# Nanobody substitutions at a strand-and-loop site on a cupin

The site on this cupin from Actinomycetota mixes charged side chains, hydrophobic ones and exposed loop backbone. A binder that covers the nonpolar parts also displaces water from neighboring polar groups, which may then need new partners. All structures and outcomes here were computed, with predicted interfaces standing in for binding measurements.

Target sequence: MTAPDNPEIGPIGDRVLYEDEHVRIWEMILEPGQRSPLHHHENDYVVVVVEGDHVTVEPDEASEERSGDGYGSVVVEPGQSVFLHKGATEVAINSGVRRYRDIQVELLG

Starting nanobody: QVQLVETGGGLVQPGGSLRLSCTASGFTYKPYAFTWYRQAPGKQRELVAVIVPKTGVKNYTDSVRGRFTISRDNTKNMVYLQMNSLKPEDTAVYYCNVDNLDSWGQGTQVTVSS

Structure prediction before any mutation:
Amino acid sequence: MTAPDNPEIGPIGDRVLYEDEHVRIWEMILEPGQRSPLHHHENDYVVVVVEGDHVTVEPDEASEERSGDGYGSVVVEPGQSVFLHKGATEVAINSGVRRYRDIQVELLG
Amino acid sequence: QVQLVETGGGLVQPGGSLRLSCTASGFTYKPYAFTWYRQAPGKQRELVAVIVPKTGVKNYTDSVRGRFTISRDNTKNMVYLQMNSLKPEDTAVYYCNVDNLDSWGQGTQVTVSS
């Protein structure tokens, strides 16, 4: 098996676009059927959808508790923005047929 | 090693049906998503359908919506693509994938012609 067997906690996005004492801004891109690493949201954050049509968010299988919002399957569209509470440990999956790209703004302070 | 084996292709007349199968093996973890792609001669590989087994979510490209159905056998690591009302434009090599890994099978040829 060349894919990861055991999820290790990874970053919430692919790369940091900006960071100061108040916010950290990430970009995430998933092609159809692609999934993020398992990741944990340590801070409240805003998600802004740049492109995509459908995303599925699944909680970590070993997690005994989910804290935070937004797991499940949702239709998304460009410009859609949502505030989400910290606490989830999850995998995001592009369950659509278009490239998914979002901007995530972590609130640090 | 993850291995993907596609079967079920063949020659069929327009309006006909085929059912493709994909056997995925070599996993040490539970896959999150299964996809079917296709590639016609001289074109890039394009997505056809996606299923997320845990939720049962299914999505399709516009060109096949209403004609093709992706499904999974919960008791096996098998994924299917039921293709109905086939058109010459559906002629391609069809590939399955798991979590959009950069590992591909040989594919299975579908030819729709009079």
């Amino acid at each position: 098996m060349t894919a990861p067997d055991n999820p290790e906690i990874g970053p919430i996005g692919d790369r940091v676009l900006y960071e100061d004492e108040h916010v950290r801004i990430w970009e995430m891109i998933l092609e159809p059927g692609q999934r993020s690493p398992l990741h944990h949201h340590e801070n409240d954050y805003v998600v802004v959808v740049v492109e995509g049509d459908h995303v599925t968010v699944e909680p970590d299988e070993a997690s005994e508790e989910r804290s935070g919002d937004g797991y499940g399957s949702v239709v998304v569209e460009p410009g859609q923005s949502v505030f989400l509470h910290k606490g989830a440990t999850e995998v995001a999956i592009n369950s659509g047929v278009r490239r998914y790209r979002d901007i995530q703004v972590e609130l640090l302070g | 090693q993850v291995q993907l084996v596609e079967t079920g292709g063949g020659l069929v007349q327009p309006g006909g049906s085929l059912r493709l199968s994909c056997t995925a093996s070599g996993f040490t973890y539970k896959p999150y998503a299964f996809t079917w792609y296709r590639q016609a001669p001289g074109k890039q590989r394009e997505l056809v359908a996606v299923i997320v087994p845990k939720t049962g979510v299914k999505n399709y490209t516009d060109s096949v919506r209403g004609r093709f159905t992706i499904s999974r056998d919960n008791t096996k690591n098998m994924v299917y693509l039921q293709m109905n009302s086939l058109k010459p434009e559906d002629t391609a090599v069809y590939y399955c994938n798991v979590d959009n890994l950069d590992s591909w099978g040989q594919g299975t040829q579908v030819t729709v012609s009079s």

Residues are numbered sequentially along each chain, without an antibody numbering scheme. Substitutions are always in the binder, and each mutant was compared with the parent sequence, the best design up to that point.

## CDR1 and the surface around target Arg35

Tyr32→Val replaced a CDR1 ring that lay against target Arg35, Val91 and Ile93. Predicted affinity decreased. Valine touched target Arg35, Glu58 and Ile93, while binder Asn100 lost its hydrogen bond to the backbone of target Pro32. The short side chain probably covered this surface less well.

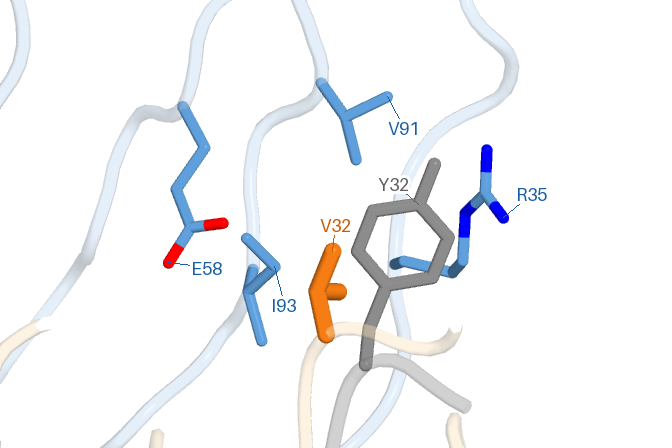
Tyr32→Val near target Arg35, Glu58, Val91 and Ile93, with the old side chain gray, the new one orange and target residues blue. Throughout, dashed lines are the polar contacts of just the one model drawn; the description keeps to bonds found in a majority of the models.

Tyr29→Ser + Tyr32→Gly + Ala33→Ile removed the same ring, along with Tyr29, which grazed target Arg35, and enlarged Ala33, which rested on target Gly33. This mutant ranked far lower. Ser29 had no steady partner and Gly32 made only faint contact. Ile33 reached target Ile93 and Ser95 as well, but binder Val50 and Val52 lost Ser95. Both the missing rings and the added bulk may have contributed.

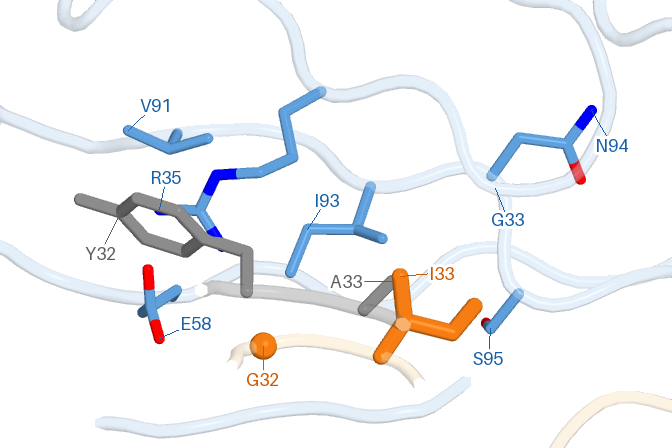
Tyr32→Gly and Ala33→Ile beside target Gly33, Arg35, Ile93 and Ser95.

Tyr32→Asn put a small amide in place of the ring covering target Arg35, Val91 and Ile93. The mutant ranked lower. Asparagine hydrogen-bonded to target Arg35 and Glu58, but binder Asn100 again lost its backbone partner, and Val50 left target Gly96. Neutral hydrogen bonds apparently could not compensate for a shorter side chain.

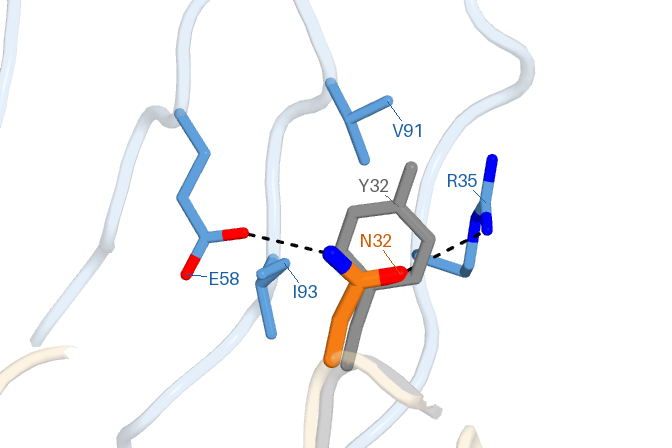
Tyr32→Asn among target Arg35, Glu58, Val91 and Ile93.

Tyr29→Phe deleted the hydroxyl from a residue only marginally in contact with target Arg35. Predicted affinity increased, and this mutant became the parent sequence. Phe29 had no steady target contact, but the backbone of binder Pro31 now hydrogen-bonded to target Arg35, and binder Val52 and Pro53 met target Thr56 and Glu58, respectively. Binder Tyr32 lost target Val91 and Ile93. The benefit was probably indirect, through repositioned loops.

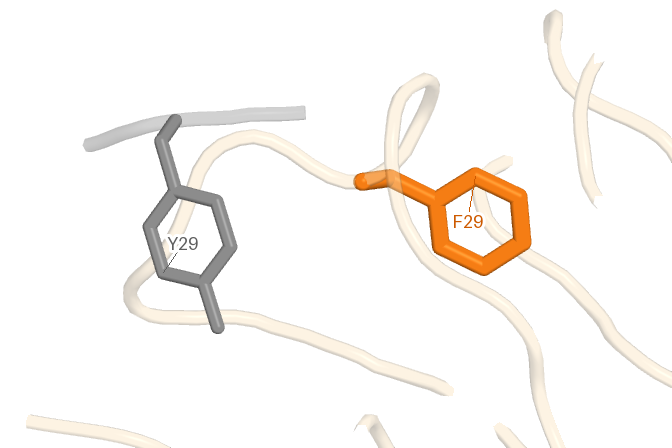
Tyr29→Phe, with the old binder superimposed on the new pose and no target residue near enough to draw.

## CDR2, CDR3 and the target's Glu31–Arg35 loop

Lys54→Phe + Asp99→Tyr + Asn100→Gly changed three polar residues. In CDR2, Lys54 had touched target Glu58 and hydrogen-bonded to the Pro59 backbone. In CDR3, Asp99 had bonded to the backbone of target Arg35, and Asn100 had lain against Glu31 and Gln34. The combination ranked lower. Phe54 kept Glu58 but lost the Pro59 bond, Tyr99 traded its bond for contact with Glu31 and Gln34, and Gly100 disengaged. Lost hydrogen bonds were a plausible cause.

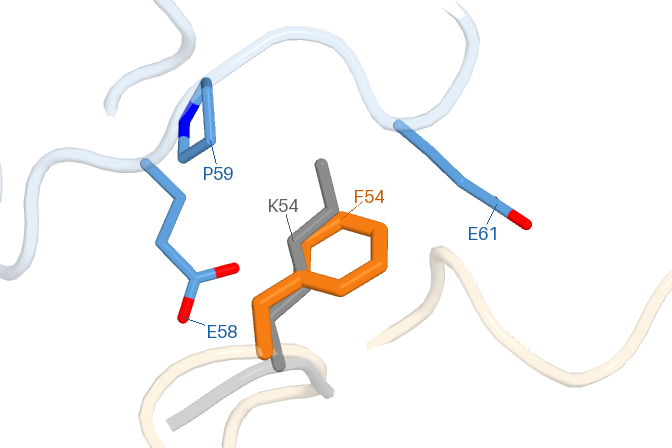
Lys54→Phe beside target Glu58, Pro59 and Glu61.

In Pro31→Leu + Ala33→Ile + Val52→Asn, the original residues had, respectively, bonded to target Arg35, rested on Gly33, and touched Thr56, Ile93 and Ser95. Predicted affinity fell sharply. No reliable complex emerged, so the cause was uncertain. Removing proline may have loosened CDR1, and an amide may have been poorly suited to the surface of target Ile93.

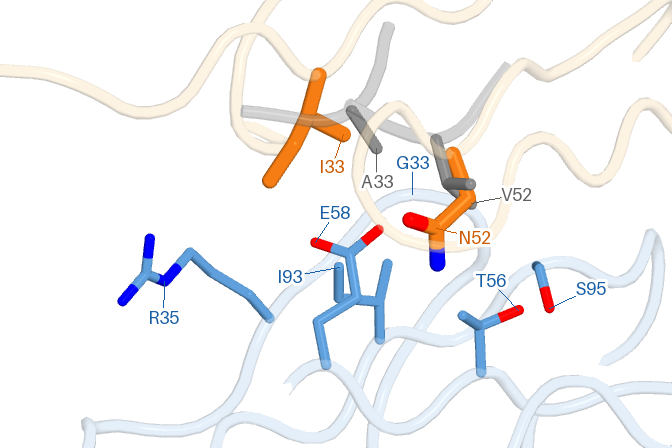
Val52→Asn and Ala33→Ile near target Gly33, Thr56, Ile93 and Ser95, with the mutant superimposed on the parent's pose.

Ala33→Val alone enlarged the methyl group facing target Gly33. It ranked far lower. Valine added contact with target Ile93, while binder Val52 lost target Ser95. Binder Asp99 exchanged its backbone hydrogen bond for a salt bridge with target Arg35, and Asn100 regained its bond to target Pro32. These contacts did not explain so large a drop, though the branched side chain may have fitted poorly among its neighbors in this parent.

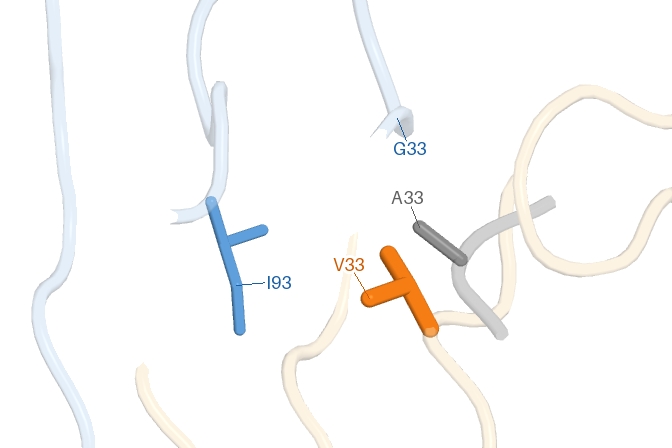
Ala33→Val facing target Gly33 and Ile93.

Pro31→Ala + Thr35→Arg + Val50→Ala altered the proline bonded to target Arg35, a threonine skimming target Pro32 and Gly33, and a valine against target Ser95. Predicted affinity decreased greatly, and the binder could not be placed with confidence. Arginine may have crowded the target loop while Ala50 left a gap.

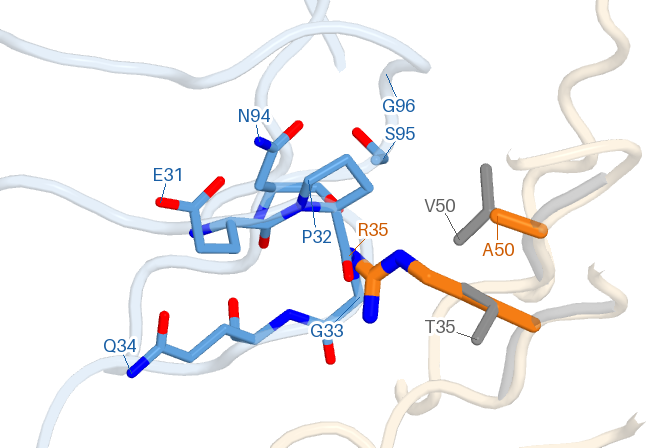
Thr35→Arg and Val50→Ala near target Pro32, Gly33 and Ser95, with the mutant overlaid on the parent's pose.

## The target's Arg35, Glu58 and Tyr71

Tyr32→Lys + Gly56→Asp + Asp99→Glu spanned all three CDRs. Tyr32 had lain on target Arg35, Asp99 had bonded to that residue's backbone, and Gly56 had no steady partner. The mutant ranked higher and became the parent sequence. Lys32 formed a salt bridge with target Glu58 and touched Val91 and Ile93, Glu99 lay against Arg35, and Asp56 remained uninvolved. Binder Val50 recovered target Gly96, although the contacts gained with Phe29 disappeared. Lysine plausibly combined nonpolar reach with a complementary charge, which neither valine nor asparagine offered, but its contribution was not isolated.

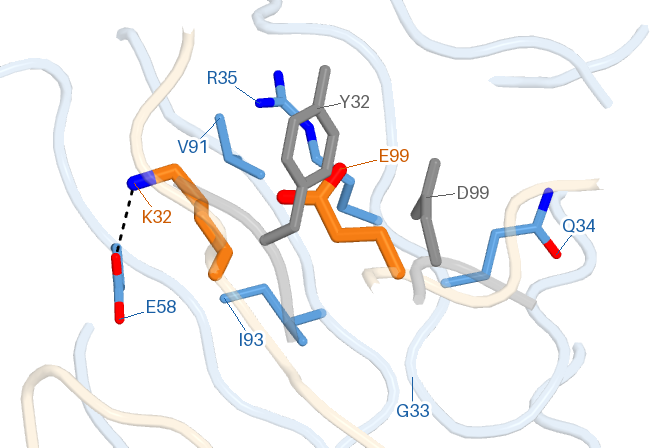
Tyr32→Lys and Asp99→Glu around target Arg35, Glu58, Val91 and Ile93.

Ala33→Val + Thr55→Val + Leu101→Gly changed the alanine on target Gly33, a threonine brushing target Ser73, and a leucine without steady contact. Predicted affinity increased, and all three substitutions were carried forward. Val33 touched target Gly33, Arg35 and Ile93, Val55 lay against Tyr71, and Gly101 had no partner. Binder Val57 met target His54, while Lys32 left Val91 and Ile93 and approached the like-charged Arg35. Because Ala33→Val alone had ranked far lower, either the changed surroundings accommodated it or the other substitutions outweighed its cost.

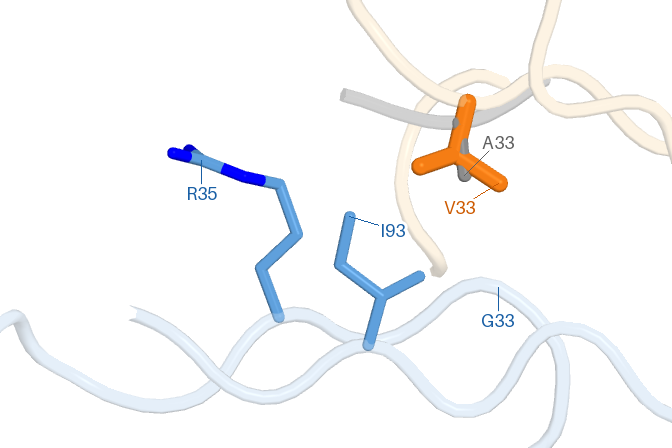
Ala33→Val beside target Gly33, Arg35 and Ile93.

## The CDR loops and the flanks of the site

Val33→Ile + Val57→Ala + Asn59→Gln made modest changes in size. Val33 had touched target Gly33, Arg35 and Ile93, Val57 and Asn59 had both touched His54, and Asn59 had bonded to the Ser95 backbone. The mutant ranked far lower and yielded no dependable binding mode. Isoleucine may have been too large, and the longer amide may have missed its backbone partner.

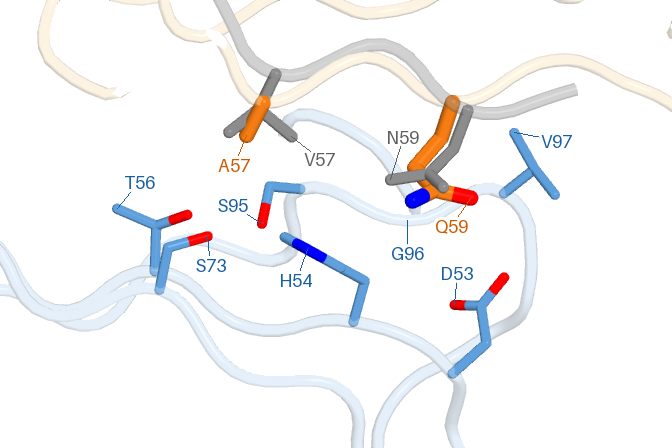
Asn59→Gln and Val57→Ala near target His54, Thr56 and Ser95.

Phe29→Tyr + Glu99→Tyr + Gly101→Gln replaced two residues without steady contacts and the glutamate now salt-bridged to target Arg35. A large decrease in predicted affinity followed. Binder Phe27, Tyr29 and Lys30 engaged the target's N-terminal residues Ala3 to Pro7, but Tyr99 only grazed target Gly33, Gln101 found no partner, and Asn59 lost target His54. The new peripheral contacts apparently did not offset the lost charge pair.

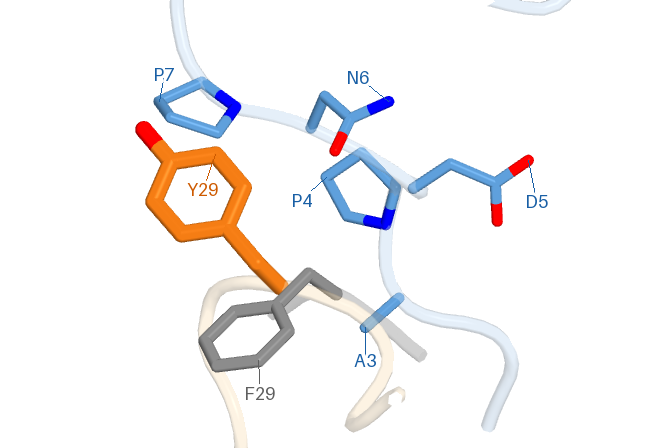
Phe29→Tyr beside target Ala3 to Pro7, with the old binder superimposed on the new pose.

Val33→His + Lys54→Arg + Val55→Phe enlarged the valine against target Gly33, Arg35 and Ile93, and both CDR2 residues now lying on target Tyr71. This combination ranked far lower, without a trustworthy pose. Crowding at position 33 was one possible cause, but the CDR2 changes could not be excluded.

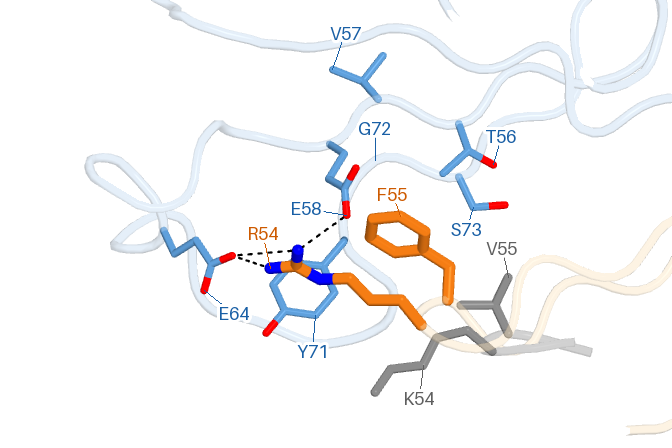
Val55→Phe and Lys54→Arg near target Glu58 and Tyr71.

Asn59→Leu + Glu99→Leu + Asn100→Leu replaced the polar partners of target Ser95, Arg35 and Gln34, respectively. Predicted affinity dropped steeply, and the complex was not confidently modelled. Leucine can form neither side-chain hydrogen bonds nor salt bridges, so polar target groups were probably left unsatisfied.

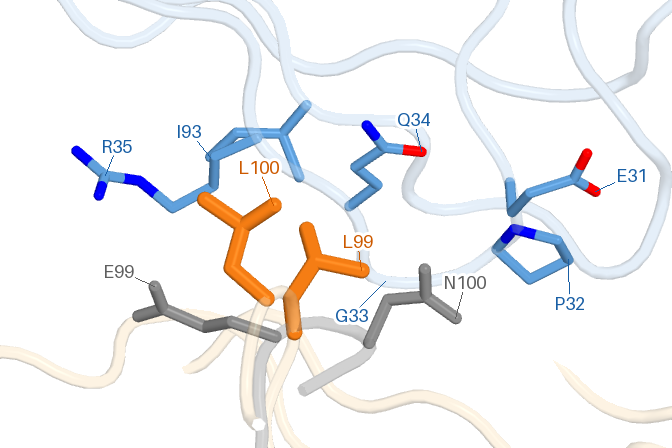
Asn100→Leu and Glu99→Leu along target Glu31 to Arg35, with the mutant placed on the parent's pose.

Val33→Tyr + Val55→Met + Asn59→Tyr put larger residues where the parent met target Gly33, Tyr71 and Ser95, respectively. The mutant ranked far lower, and its placement was uncertain. Rings may not have fitted so close to the target backbone.

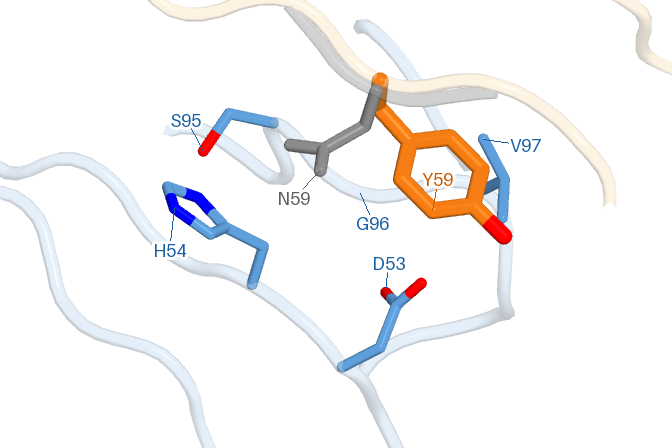
Asn59→Tyr near target His54, Ser95 and Gly96, with the mutant superimposed on the parent's pose.

Thr35→Val + Val52→Asp + Asn100→Tyr changed a threonine lightly touching target Pro32 and Gly33, a valine loosely adjoining Thr56, Ile93 and Ser95, and the asparagine against Gln34. Predicted affinity decreased markedly, with no credible pose. Burying a carboxylate beside target Ile93 may have been costly, although this was not tested alone.

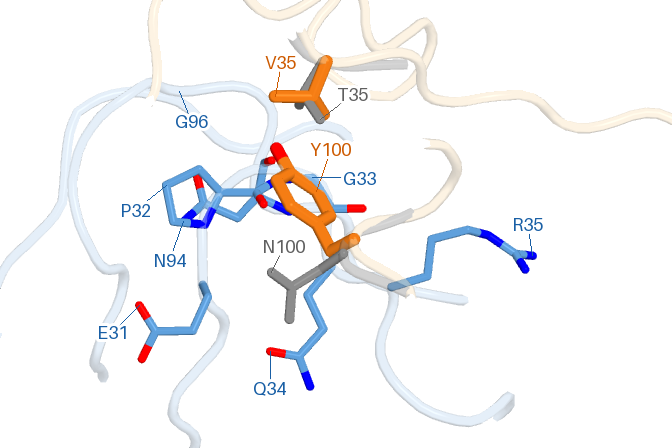
Asn100→Tyr and Thr35→Val along target Glu31 to Arg35, with the mutant overlaid on the parent's pose.

## The interface as a whole

The best design carried Tyr29→Phe + Tyr32→Lys + Ala33→Val + Thr55→Val + Gly56→Asp + Asp99→Glu + Leu101→Gly. It ranked far higher than the starting nanobody and had a confidently predicted interface.

Final nanobody: QVQLVETGGGLVQPGGSLRLSCTASGFTFKPKVFTWYRQAPGKQRELVAVIVPKVDVKNYTDSVRGRFTISRDNTKNMVYLQMNSLKPEDTAVYYCNVENGDSWGQGTQVTVSS

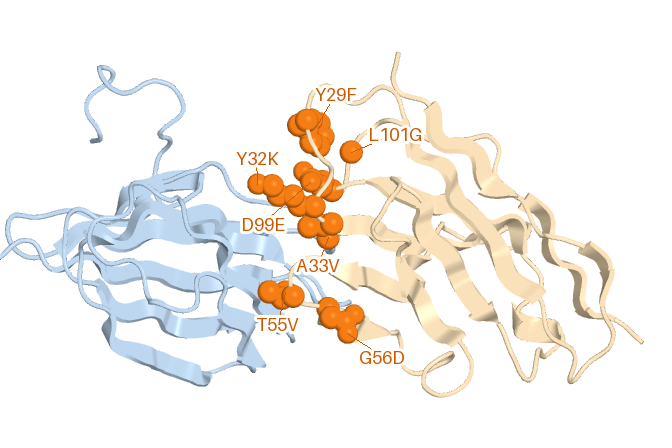
The final complex, with the target pale blue, the binder pale orange and side chains that differ from the start as orange spheres.

The predictions favored complementary charges, with binder Lys32 paired to target Glu58 and binder Glu99 to target Arg35. They also favored compact hydrophobic side chains: binder Val33 against target Gly33 and Ile93, Val50 against Ser95 and Gly96, Val55 (alongside Lys54) against Tyr71, and Val57 against His54. Small amides suited the loops, with binder Asn59 bonding to the target Ser95 backbone and Asn100 resting on Gln34. Framework Leu47 and Thr61, never varied, covered target Val97. Phenylalanine was preferred to tyrosine at position 29, probably indirectly.

The predictions disfavored short neutral residues at binder position 32 and anything larger than valine at 33, where even valine depended on context. Mutants that lost the acid at 99, replaced Pro31, Asn59 or Asn100, or made position 52 polar also ranked lower. Apart from those for valine and asparagine at 32 and valine at 33, these cautions came from combined substitutions and remain tentative for any single position.